Reshaping a minibinder against L-ectoine synthase

A glutamate stands out in this site on L-ectoine synthase, a charged side chain on a strand with two methionines close by. A short helix bearing leucines and an isoleucine, and a loop running through glycine, alanine and proline, provide much of the remaining surface.

The target sequence is: MIVRDLAKEILTDRRVDSDGWSSVRLLLKDDGMGFSFHITTIHAGAELHMHYKNHLESVFCMEGTGSITDLATGETHEIRPGVMYALNKNDKHILRANAGAPMMMACVFNPPVTGKEVHGEDGAYPADAALENSA

The starting binder, 72 residues long, is: NVPGATPYARRALAFFRRQMAALAKNIRLEQAEFARTGSQAVRRAIHLDKKVLQAFINLKRGAEEEITRKNQ

Predicted structure:
Amino acid sequence: MIVRDLAKEILTDRRVDSDGWSSVRLLLKDDGMGFSFHITTIHAGAELHMHYKNHLESVFCMEGTGSITDLATGETHEIRPGVMYALNKNDKHILRANAGAPMMMACVFNPPVTGKEVHGEDGAYPADAALENSA
Amino acid sequence: NVPGATPYARRALAFFRRQMAALAKNIRLEQAEFARTGSQAVRRAIHLDKKVLQAFINLKRGAEEEITRKNQ
Repeated sequence: MIVRDLAKEILTDRRVDSDGWSSVRLLLKDDGMGFSFHITTIHAGAELHMHYKNHLESVFCMEGTGSITDLATGETHEIRPGVMYALNKNDKHILRANAGAPMMMACVFNPPVTGKEVHGEDGAYPADAALENSA
Repeated sequence: NVPGATPYARRALAFFRRQMAALAKNIRLEQAEFARTGSQAVRRAIHLDKKVLQAFINLKRGAEEEITRKNQ
């Protein structure tokens, strides 16, 4: 049984920062679940151009509002507390938090993030760059 | 500033401080806009933004309690 407290783990190297987001890794590959589990904050007004090449991602909005645009179709979906989305085809997308408030999200990646990824490969991905995925 | 905090803890508290300060300022601006317009969309935004702020307040409090516990 694994129990981790976000308030404790945010004080450790499980917290990673990037342009437009920060994330706390509550489960990683070595925890043996077959997926990783993260609490990610999308900074207010951030626009993240994202493509997870090596992971599928499922995301649940805990608090805040924003939008996600599917770049394959051009369709934009509103995000608010209780909304989830899943990138089940390694979907290229644009994730936006509204300008006035950050968005807090629970994120699941399968296969899991290892926590040993380097530069653009080990975090939730850069806000404005072509994303180099991590394992 | 919390005495005895690690570098990781200091970065987390700085993150909370920045996010909470910006959010509190935005909520004040939204409240003024609602007072002028009566907009229901603005009232909804205030409600949702206050829930985000409360989430950060709770998380920061829990983190500060953990810092205190570790220093004992």

All structures and binding effects here are computed predictions, not experimental measurements.

The binder presents two helices. On the first, Tyr8, Ala9, Ala12 and Phe16 cover the target from Ile10 to Asp13, while Leu23 and Asn26 reach the target's Ala101 and Gly100. On the second, Lys51 and Val52 meet that glutamate, Glu63, and Leu59, Ala63, Glu66 and Ile67 follow the target's helix. Each step alters the working design, the best binder so far.

The first step is N26R, and carrying it the binder is predicted to attach about as firmly as before. Asn26 hydrogen-bonds to the backbone of target Gly100, whereas arginine bonds to that of Ala99 and lies against Gly100 and Ala101. Exchanging one backbone bond for another looks like an even trade, and Asn26 stays.

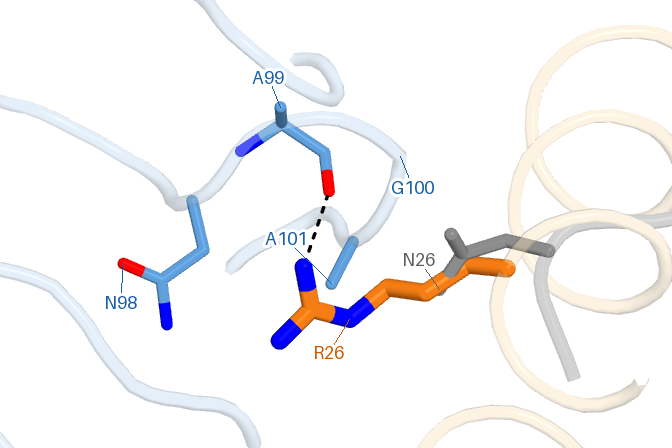
N26R, with the old side chain gray, the new one orange, and target Asn98, Ala99, Gly100 and Ala101 blue. Only one of the repeated predictions is pictured each time, with dashes for its possible hydrogen bonds; only those that persist from model to model count as bonds in the text.

Compared with the working design, a variant with Y8T and L48F ranks far lower for predicted binding. Tyr8 rested on target Thr12 and Asp13, and Leu48 on target Pro81. The variant cannot be placed reliably, so there are no new contacts to apportion the blame. Both changes are dropped.

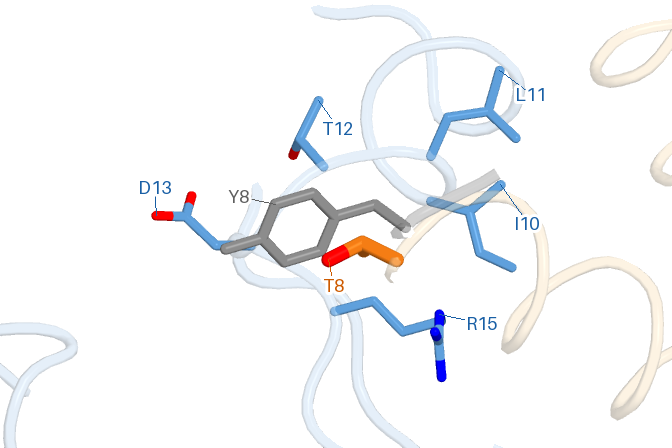
Y8T beside target Ile10, Leu11, Thr12, Asp13 and Arg15.

With Y8R and A9E together, modelled binding goes up slightly. Arg8 keeps the tyrosine's contacts with target Thr12 and Asp13 and adds Leu11, which Glu9 touches as alanine did. A positive charge near the target's aspartate may help, though neither change can be credited alone. Both enter the working design.

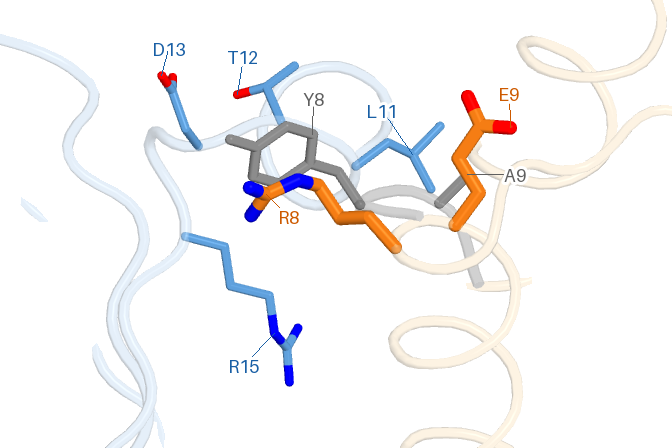
Y8R and A9E with target Leu11, Thr12, Asp13 and Arg15.

Carrying N26Q and Q54R, the binder is expected to hold about equally well. Gln26 still lies against target Gly100 but loses the backbone hydrogen bond, and binder position 54 makes no lasting contact as either residue. Neither change is kept.

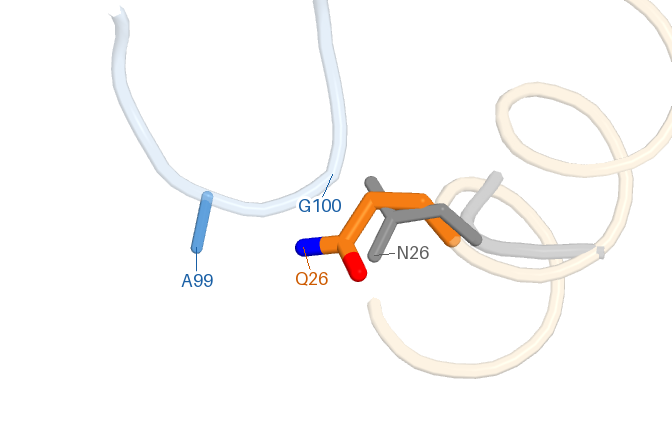
N26Q next to target Ala99 and Gly100.

Set against the working design, L23H ranks far lower in computed binding. Leu23 sat on target Ala101, and with histidine the binder has no dependable placement. A polar ring presumably suits this small nonpolar patch poorly, but no trustworthy contacts confirm that. Leucine remains.

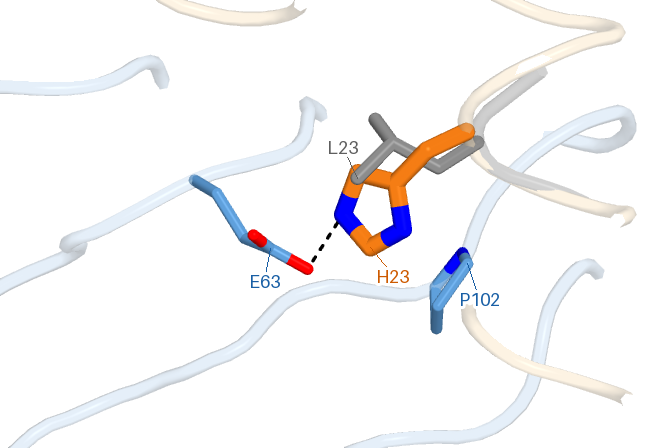
L23H near target Glu63 and Pro102, with the old binder superimposed on the new pose.

When R8Y is combined with R44W, predicted binding stays about level. The restored tyrosine touches target Leu11, Thr12 and Arg15, hydrogen-bonding to Arg15 and the Thr12 backbone, but gives up arginine's contact with Asp13. Binder position 44 has no stable contact before or after. The new bonds bring no evident net gain, and the pair is set aside.

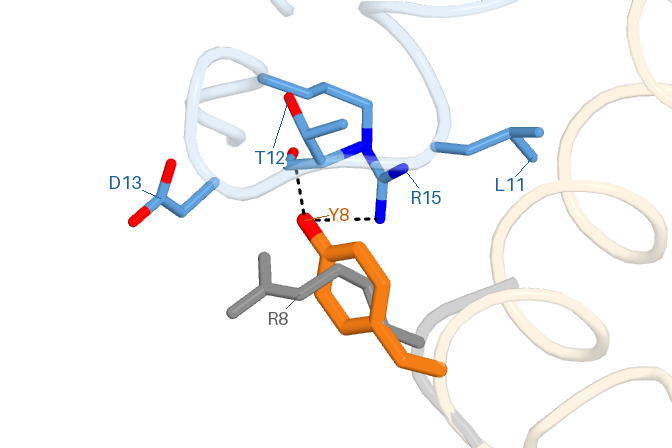
R8Y among target Leu11, Thr12, Asp13 and Arg15.

With L48R, the modelled binder attaches with much the same firmness. The side chain leaves target Pro81 for Thr65, suggesting that a flexible residue can find another resting place here at little cost. The working design keeps Leu48.

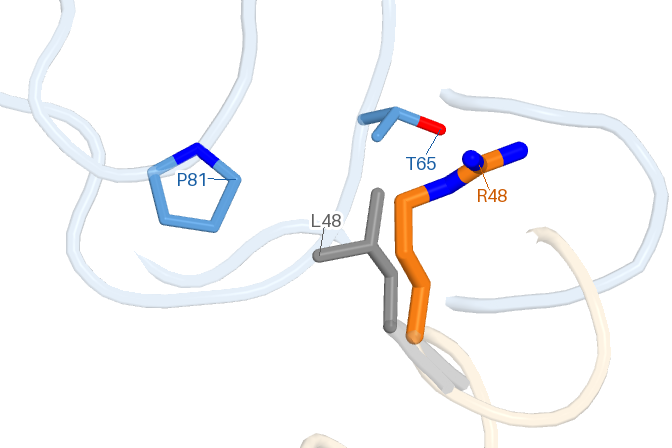
L48R with target Thr65 and Pro81.

Benchmarked against the working design, V52A ranks higher for predicted binding. Valine pressed on target Glu63 and Pro102, while alanine only grazes Glu63 and Gly64. Elsewhere, binder Phe15 moves from target His43 onto Ile10, Ser22 and Thr41, and binder Asn26 loses its backbone hydrogen bond. Removing a branched, greasy group from beside the glutamate may let the helices settle better. Ala52 is carried forward.

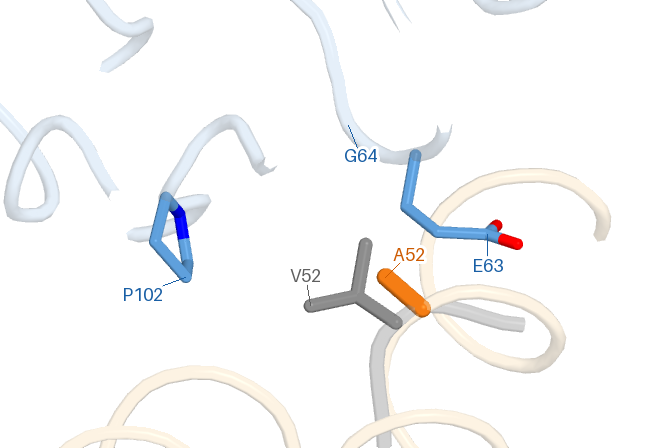
V52A beside target Glu63, Gly64 and Pro102.

On making K51L, computed binding falls sharply. In the working design, Lys51 forms a salt bridge with target Glu63 and a hydrogen bond to the backbone of Met62. Leucine can make neither and hardly reaches the glutamate, which probably accounts for the loss. The change is discarded.

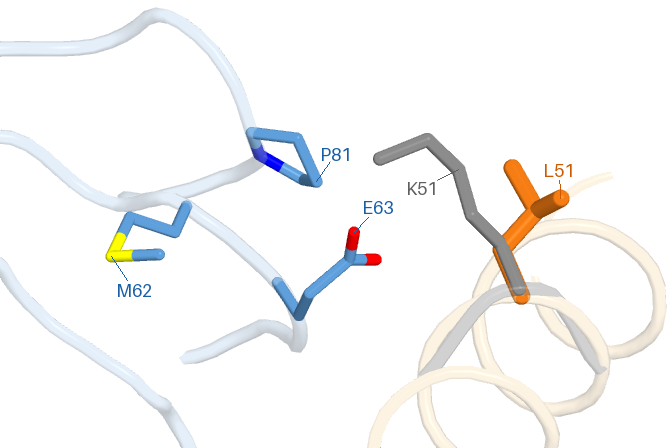
K51L facing target Met62, Glu63 and Pro81.

Bearing R8T, the binder is predicted to hold about as tightly. Arginine spanned target Leu11 to Asp13; threonine touches Thr12 and makes a backbone hydrogen bond with target Arg15. This tolerance casts suspicion on L48F in the earlier pair, although the surrounding sequence now differs. Arg8 stays.

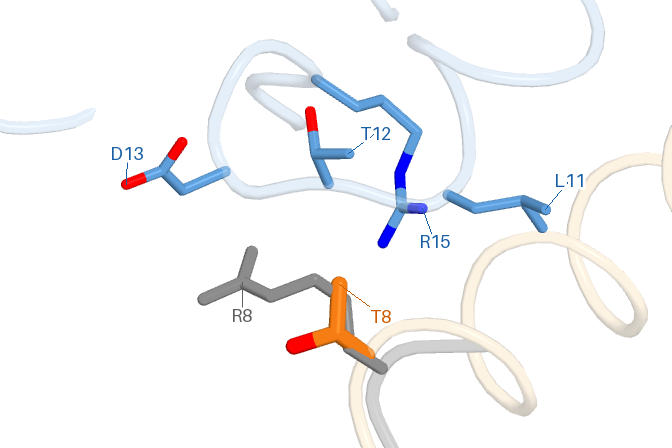
R8T alongside target Leu11, Thr12, Asp13 and Arg15.

Relative to the working design, K51R ranks slightly higher for modelled binding. Arginine preserves both the salt bridge to target Glu63 and the bond to the Met62 backbone, and it also reaches Pro81. Its longer side chain seems to add packing while doing the lysine's polar job, and it is adopted.

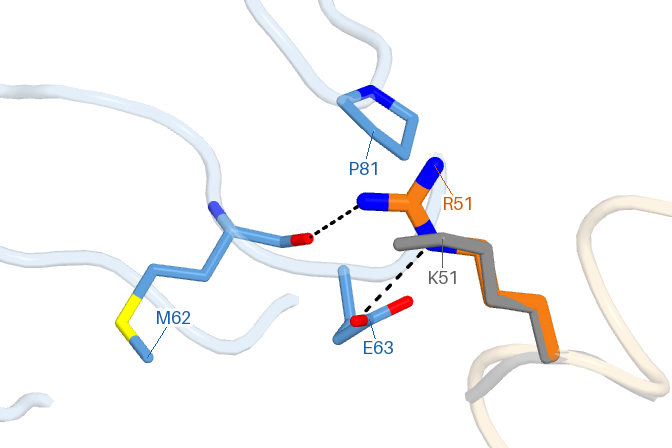
K51R facing target Met62, Glu63 and Pro81.

With F16I and A55F, predicted binding goes up. Ile16 sits on target Ile10 as phenylalanine did. Ala55 touched only target Glu63, whereas Phe55 also covers Leu6, Met62 and Met104. An aromatic ring against these nonpolar side chains is the likelier source of the gain, but the changes are not tested separately. Both are kept.

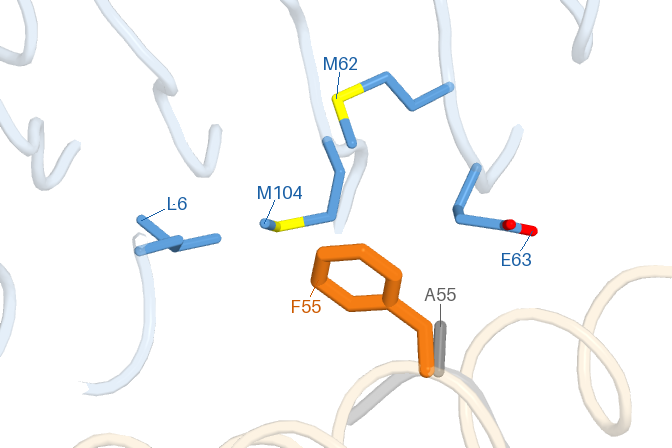
A55F among target Leu6, Met62, Glu63 and Met104.

Carrying N26Q, this time alone, the binder is expected to attach with about equal firmness. Both amides simply lean on target Gly100, so the extra methylene appears to offer nothing. Asn26 is retained.

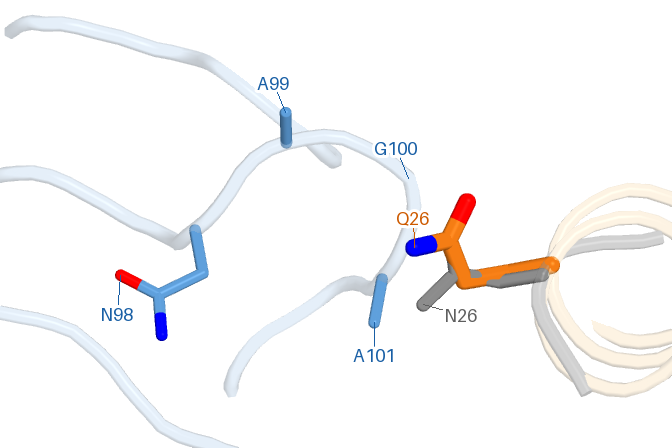
N26Q beside target Asn98, Ala99, Gly100 and Ala101.

Compared with the working design, A22I ranks slightly higher in computed binding. Alanine just brushed target Gly100, and isoleucine brushes Ala44 and Pro102 as well. Contacts this faint do not really explain the gain, but Ile22 joins the working design.

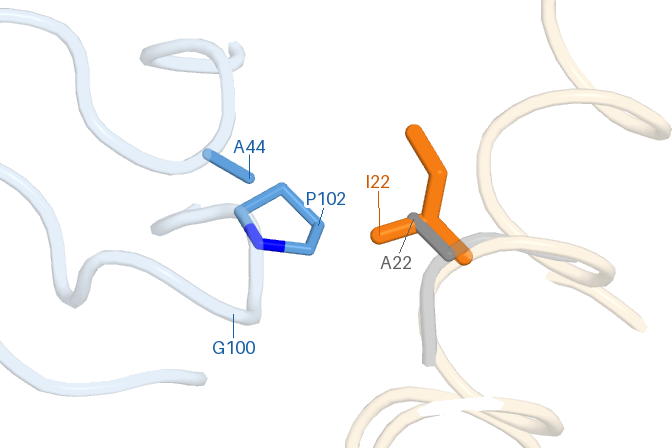
A22I near target Ala44, Gly100 and Pro102.

After A63S, modelled binding stays roughly where it was. Serine keeps alanine's contact with target Leu11 and adds a hydrogen bond to the backbone of Ala7. That bond may only repay the cost of taking the hydroxyl out of water. Ala63 stays.

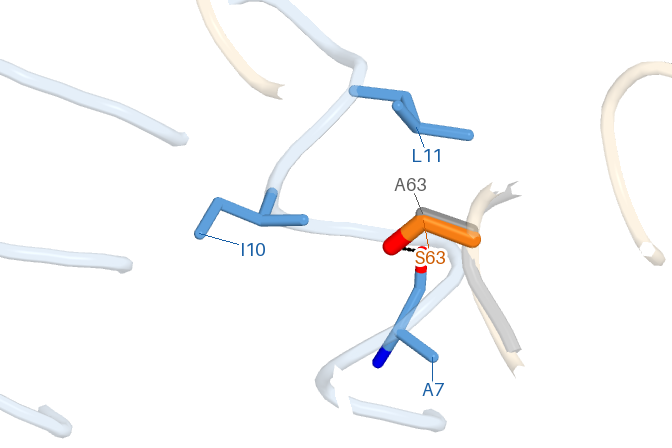
A63S with target Ala7, Ile10 and Leu11.

Given A52N, the binder is predicted to hold about as firmly as before. Where alanine skimmed target Glu63, asparagine rests against it and hydrogen-bonds to the Pro102 backbone. A larger residue is thus tolerated, which suggests that valine's drawback was its shape or nonpolar character more than its size. The change is not taken up.

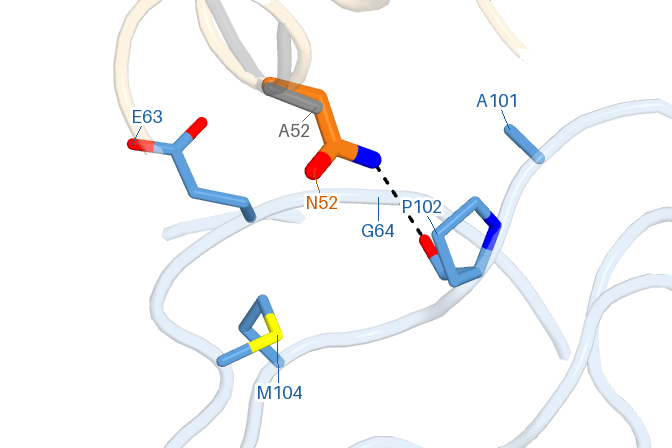
A52N among target Glu63, Gly64, Ala101, Pro102 and Met104.

Set beside the working design, V42I ranks about equally for predicted binding. Neither side chain makes a persistent contact with the target, so little effect is unsurprising, and Val42 remains.

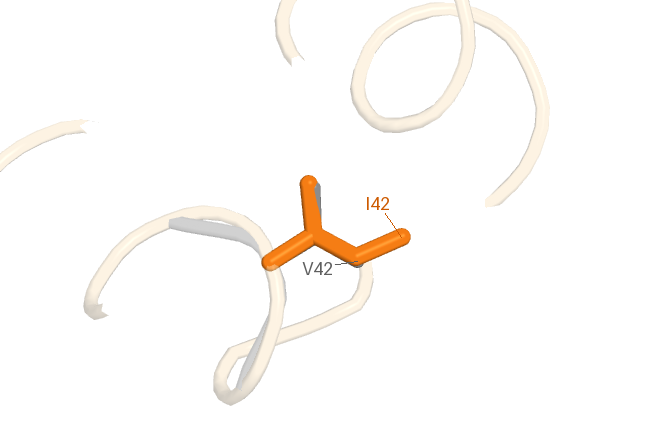
V42I, with no target residue near enough to be drawn.

The best design overall carries Y8R, A9E, F16I, A22I, K51R, V52A and A55F. It ranks far above the start for predicted binding, and its interface is modelled with confidence.

Its sequence is: NVPGATPRERRALAFIRRQMAILAKNIRLEQAEFARTGSQAVRRAIHLDKRALQFFINLKRGAEEEITRKNQ

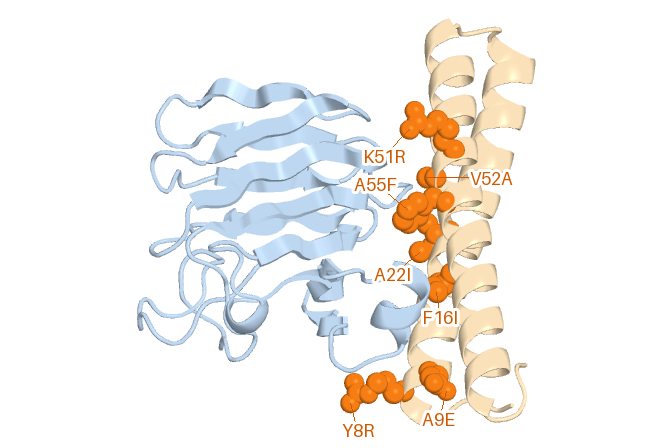
The whole final complex, with the target pale blue, the binder pale orange, and side chains that differ from the start as orange spheres.

Around target Glu63, the predictions favor a long, positive side chain at binder position 51 that can pair with the glutamate and bond to the Met62 backbone, with arginine slightly ahead of lysine. Next door at 52 they prefer alanine or asparagine to valine. They also favor phenylalanine at 55, over target Met62 and Met104, at least when binder Ile16 accompanies it.

The rest of the favored interface is mostly nonpolar. Binder Leu23 and Phe56 cover the target's Ala101, Pro102 and Met104, with a small benefit from isoleucine at binder position 22, and binder Phe15 lies on target Ser22 and Thr41. Binder Ala12, Ile16, Leu59, Ala63 and Ile67 line the target's helix. Binder positions 8 and 26 accept several residues, and extra hydrogen bonds from 8, 52 or 63 bring no clear predicted gain. What the predictions warn against is leucine at 51, histidine at 23 and, less certainly, phenylalanine at 48.